# Nanobody substitutions against a dinitrogenase cofactor biosynthesis protein

The target was a dinitrogenase iron-molybdenum cofactor biosynthesis protein from the Terrabacteria group, possibly a single domain of it. The site was largely helical, with some strand and loop residues. All structures and binding effects here were computed, not measured.

Target: MRIAIPVQNNTKDTKVSTSFGRSPYFLIFDIKENVTQYIVNTAKDAQGGAGIKASQIIIDNKADVVITPQCGNNAYEVLKEAGIEVLESKGDIVEKNIIYYQNQKLNSLTDVHAGFHGAK

Starting nanobody: QVQLQESGGGLVQPGGSLRLSCAASGTIANILLMGWYRQAPGKERELVASISSSGYSAYAESVEGRFTISRDNVKNTLYLQMNSLKPEDTAMYYCRDSSSTSWGQGTQVTVSS

Numbering is sequential along each chain, with no antibody scheme applied. Each mutant was built on the best design so far, the incumbent, and compared with it.

## S53T

S53T in CDR2 made the predicted interaction neither stronger nor weaker. Neither the starting design nor this mutant could be placed reliably on the target, so the added methyl group had no contacts to interpret. Ser53 stayed.

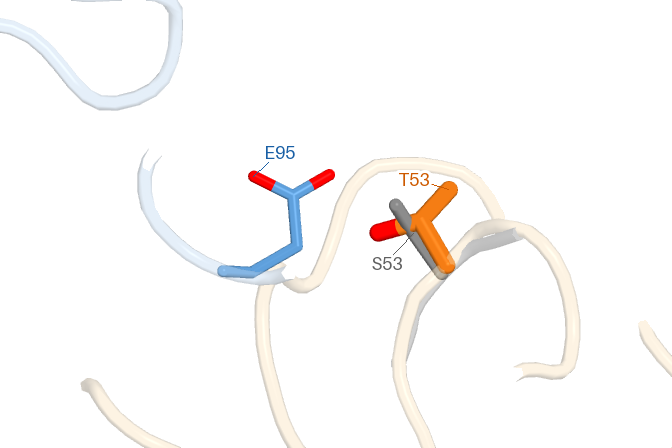
S53T near target Glu95, with the old side chain gray, the new one orange and target residues blue. Here and below, any dashes link polar atoms that lie close in one sampled model; a bond that most other predictions lack is treated as absent in the text.

## L33F

With L33F introduced in CDR1, predicted affinity fell. The binding mode was uncertain with either leucine or the larger aromatic ring, leaving the decline unexplained. Leu33 was kept.

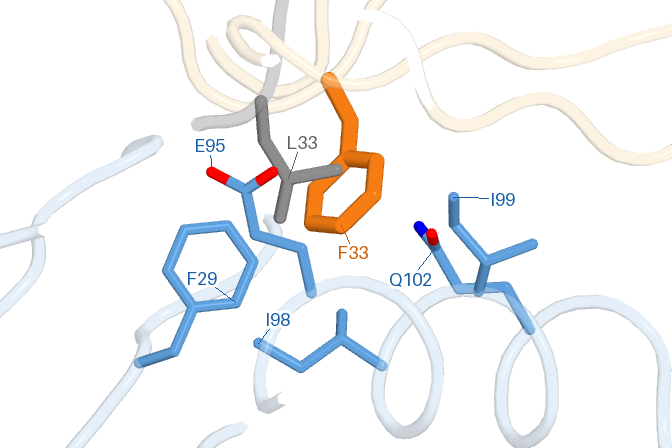
L33F with target Phe29, Ile98, Ile99 and Gln102.

## S50N

The computed change in binding for S50N in CDR2 was an increase. The nanobody now adopted a defined pose, with Asn50 hydrogen-bonded to target Gln102. The amide probably reached a partner that the shorter serine could not. This mutant became the incumbent.

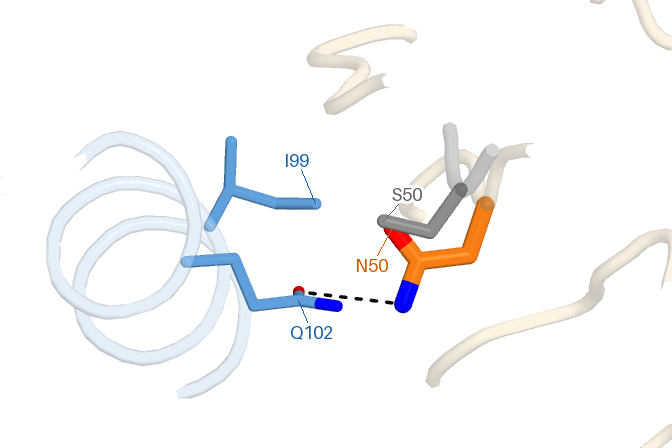
S50N with target Ile99 and Gln102.

## L32I

Predicted binding for the CDR1 mutant L32I seemed level with the incumbent's. Both isomers rested against target Glu95, suggesting that the branch point mattered little in this pose. Leu32 remained.

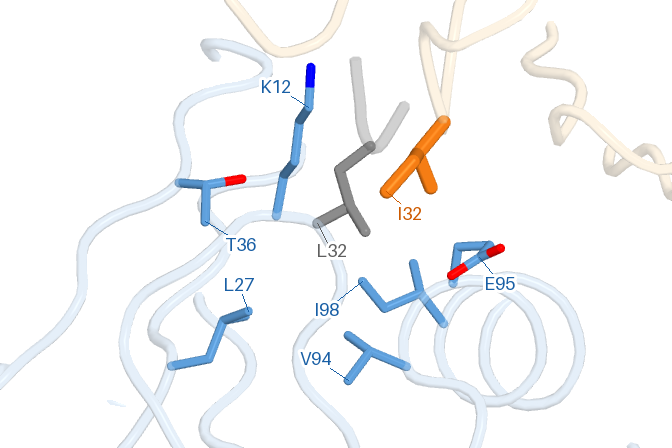
L32I with target Val94, Glu95, Ile98 and surrounding residues.

## L33Y

L33Y made the modelled interaction far weaker. Binder Leu33 had nestled against target Phe29 and Ile99, whereas tyrosine left no dependable pose. Since phenylalanine had also fared worse, this hydrophobic patch probably suited a smaller, aliphatic side chain. The mutant was dropped.

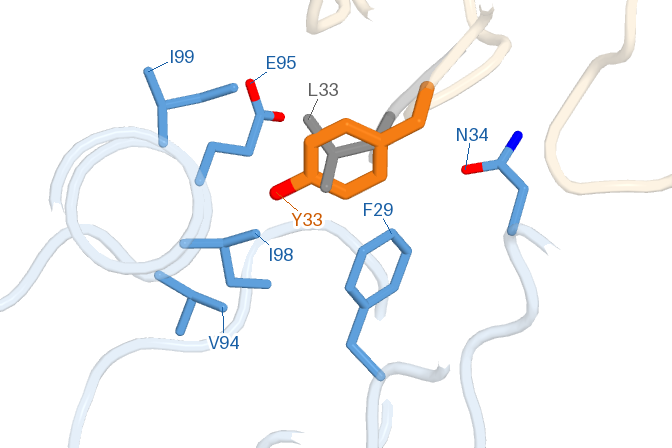
L33Y with target Phe29, Ile98, Ile99 and their neighbours.

## N50D

With N50D introduced, predicted affinity rose. The pose shifted, and binder residue 50 exchanged its hydrogen bond to target Gln102 for packing against Ile99. Binder Leu32 gained contact with target Phe29 and Ile98, and its backbone hydrogen-bonded to Asn34. Binder Tyr37 lost its contacts with target Ile31 and Asn34, and binder Glu44 its salt bridge to target Lys32.

The gain may have owed more to this repositioning than to the charge itself. Asp50 was carried forward.

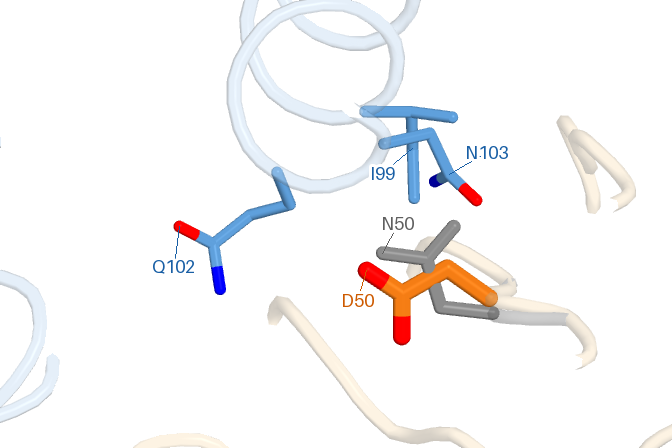
N50D with target Ile99, Gln102 and Asn103, the old binder overlaid on the new pose.

## I51N and S98G

The computed effect of I51N in CDR2 with S98G in CDR3 was a large decrease in binding. Binder Ile51 had only grazed target Ile99, and binder Ser98 had leaned on target Ile31. The mutant had no reliable placement. A polar residue at 51 could have disturbed the fold, or glycine loosened CDR3, but the effects were inseparable. Neither was retained.

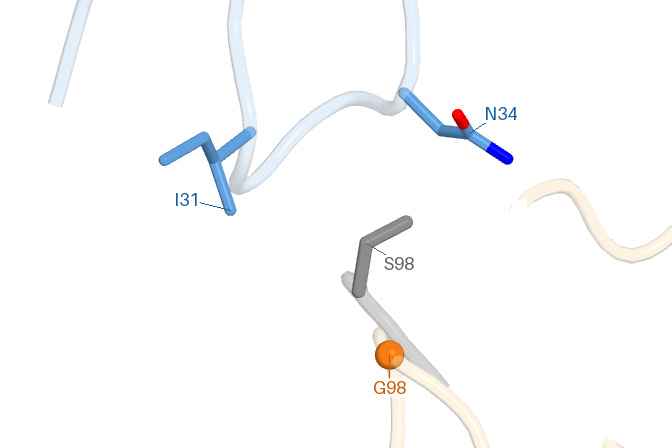
S98G with target Ile31 and Asn34.

## S98N

Predicted binding for S98N seemed stronger than for the incumbent. Binder Asn98 preserved serine's contact with target Ile31, hydrogen-bonded to that residue's backbone, and both packed against and hydrogen-bonded to Asn34. Binder Ser99 also gained a hydrogen bond to the backbone of target Lys32. The longer amide apparently anchored CDR3, and it was kept.

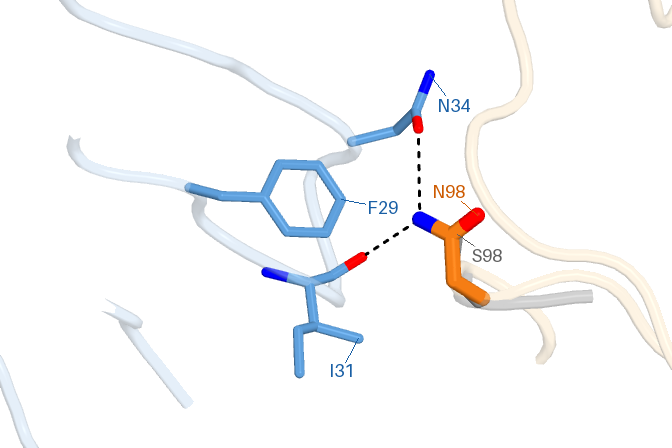
S98N with target Phe29, Ile31 and Asn34.

## D50N and Y59Q

Together, D50N and Y59Q in CDR2 strengthened the predicted interaction. Binder Asp50 had by then lain against target Ile99 and hydrogen-bonded to Asn103. Asn50 retained both contacts and added hydrogen bonds to Gln102 and the Ile99 backbone, plausibly because an amide can donate as well as accept. Binder Tyr59 had skimmed target Asn103 and Lys105, whereas Gln59 bonded to Lys105 through its own backbone.

Nearby, binder Ala58 met target Lys105, binder Leu47 met target Gln102, and binder Leu33 traded Gln102 for Phe29. Both substitutions were carried forward, with the credit undivided.

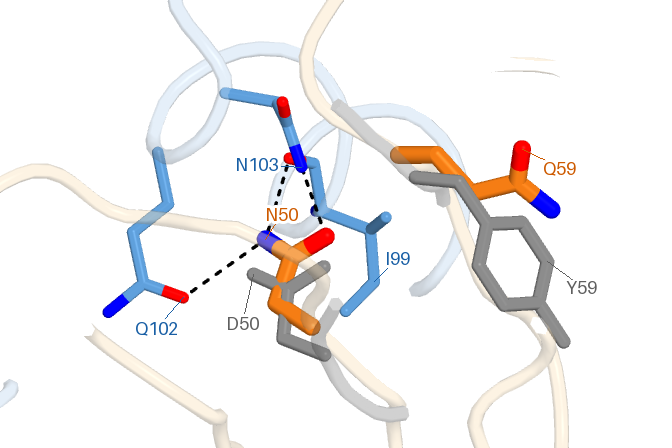
D50N and Y59Q with target Ile99, Gln102 and Asn103.

## L32F

With L32F introduced, modelled affinity fell. The ring kept leucine's contacts with target Phe29 and Glu95 and reached Ile98, but the backbone hydrogen bond to Asn34 disappeared, as did the bond from binder Ser53 to Glu95. The extra bulk may have displaced the loops. Leu32 stayed.

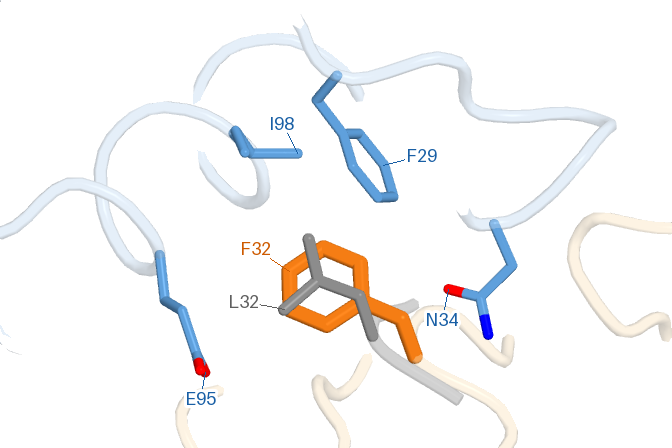
L32F with target Phe29, Asn34, Glu95 and Ile98.

## Q59Y and N98G

The predicted change in binding for Q59Y with N98G was a decrease. Binder Tyr59 merely brushed target Asn103, and neither it nor Ala58 held Lys105. Binder Gly98 lost asparagine's packing and hydrogen bonds at target Ile31 and Asn34, keeping only marginal contact with the latter. Either loss could have contributed, and the incumbent stood.

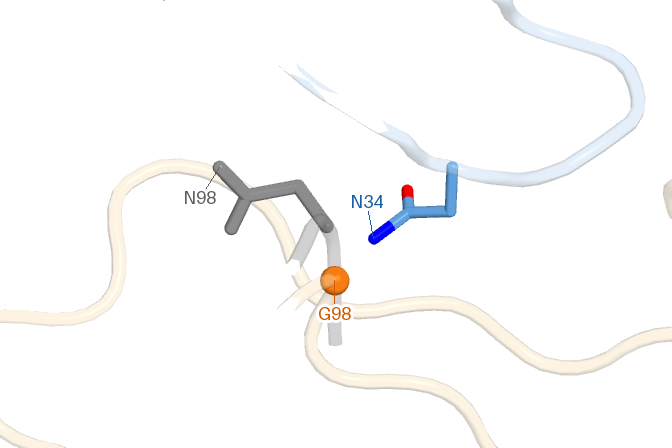
N98G with target Asn34, the old binder overlaid on the new pose.

## S53L

Computed binding for S53L seemed stronger than for the incumbent. Binder Ser53 had hydrogen-bonded to target Glu95, while leucine scarcely touched it. The contacts did not explain the gain, although they suggested that this bond was dispensable. Leu53 was adopted.

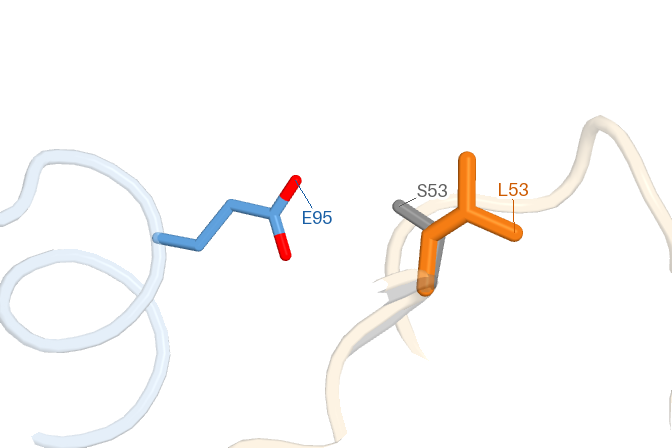
S53L with target Glu95.

## S52I and Y56H

S52I with Y56H, both in CDR2, made the predicted interaction far weaker. Binder Ser52 had hydrogen-bonded to target Glu95 while fitting against it and Ile99, and binder Tyr56 had covered target Ile93, Glu95 and Lys96. No trustworthy pose remained. Isoleucine removed a hydroxyl and added bulk, while histidine offered a smaller ring, so either could have been responsible. Both were discarded.

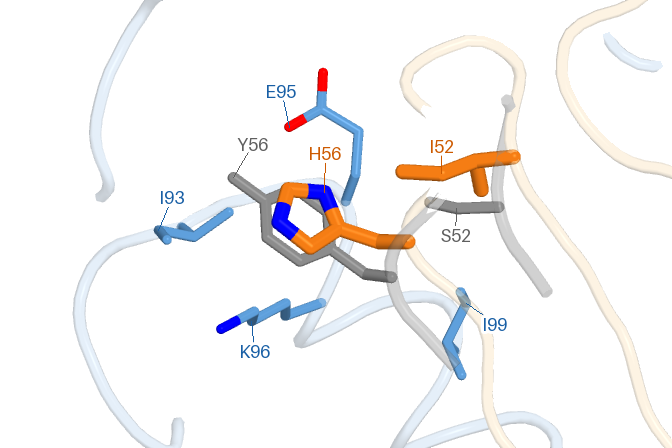
S52I and Y56H with target Ile93, Glu95, Lys96 and Ile99.

## S54G

With S54G introduced in CDR2, predicted affinity held steady. Serine had bonded to target Glu95 through both side chain and backbone. Glycine preserved the backbone bond, so the hydroxyl apparently added little. Ser54 remained.

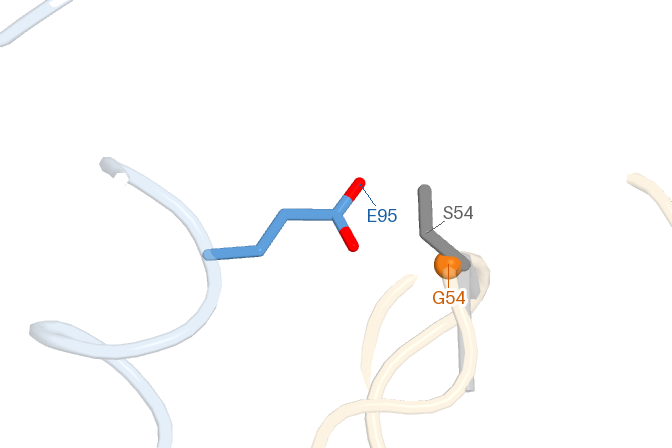
S54G with target Glu95.

## N50F

The modelled change in binding for N50F was a large decrease. Binder Asn50 had hydrogen-bonded to target Gln102, Asn103 and the Ile99 backbone, and the mutant could not be positioned with confidence. A bulky ring without polar groups probably neither fitted nor satisfied these partners. Asn50 was retained.

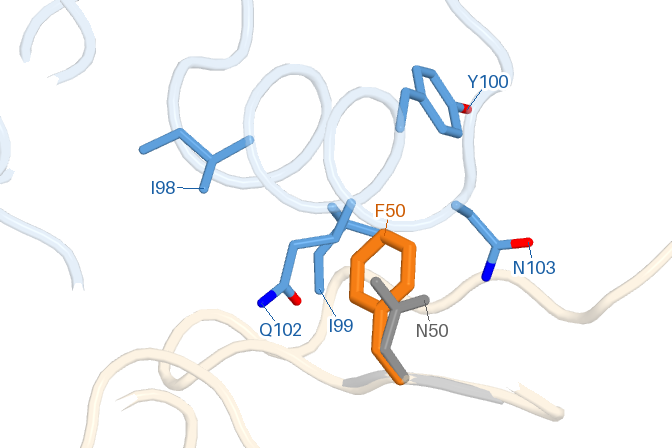
N50F with target Ile99, Gln102, Asn103 and their neighbours, the mutant overlaid on the earlier pose.

## L32T and Y56F

Predicted binding for L32T with Y56F seemed far weaker than for the incumbent. Binder Thr32 still touched target Phe29 but lost Glu95 and the backbone bond to Asn34. Binder Phe56 kept target Ile93 and Lys96 but also lost Glu95.

Target Asn34 exchanged hydrogen bonds with binder Asn30 and Asn98 for ones with Leu33 and Asp97, and Asn98 released the target Ile31 backbone. The disruption could not be assigned to either substitution alone, and neither was kept.

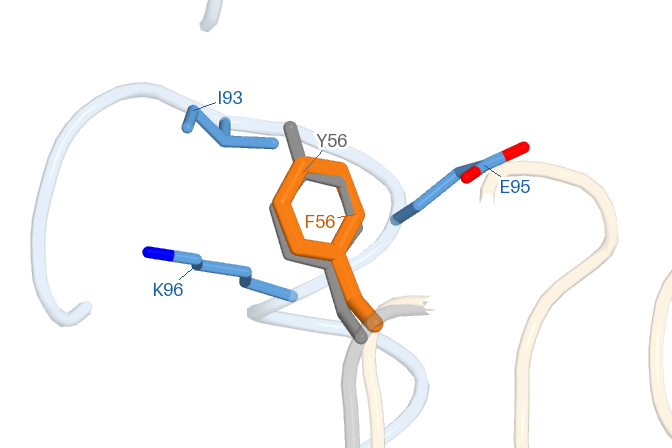
Y56F with target Ile93, Glu95 and Lys96.

## The final design

The best design overall carried S50N, S53L, Y59Q and S98N. It had a confidently modelled interface and was predicted to bind far better than the start.

Final nanobody: QVQLQESGGGLVQPGGSLRLSCAASGTIANILLMGWYRQAPGKERELVANISLSGYSAQAESVEGRFTISRDNVKNTLYLQMNSLKPEDTAMYYCRDNSSTSWGQGTQVTVSS

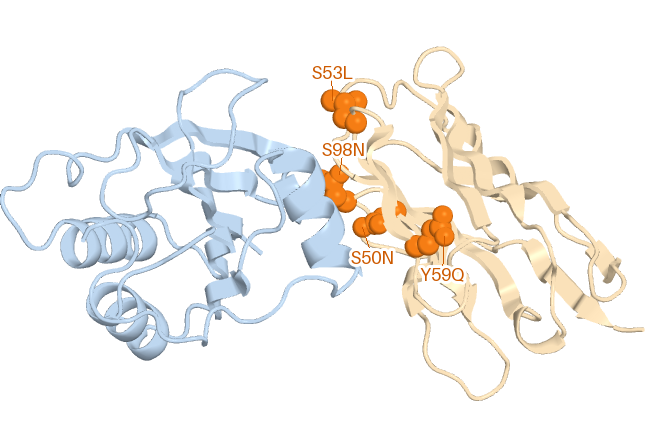
The final complex, with the target pale blue, the binder pale orange and side chains that differ from the start as orange spheres.

## What the target wanted

The predictions favored compact polar side chains around a hydrophobic centre. Binder position 50 suited asparagine, which engaged target Ile99, Gln102 and Asn103, although aspartate had also served. Asparagine at binder position 98 tied CDR3 to target Ile31 and Asn34. Between them, binder Leu32 and Leu33 covered target Phe29, with Leu33 extending to Ile98 and Ile99.

In CDR2, Ser52 and the Ser54 backbone held target Glu95, Tyr56 lay across target Ile93 and Lys96, and Ala58 and Gln59 reached target Lys105. Leucine was favored at binder position 53 for reasons that remained unclear.

The predictions disfavored aromatic rings at binder positions 32, 33 and 50. Glycine at 98, threonine at 32 and replacements of Ile51, Ser52 or Tyr56 also warranted caution, though each was tested only alongside another substitution.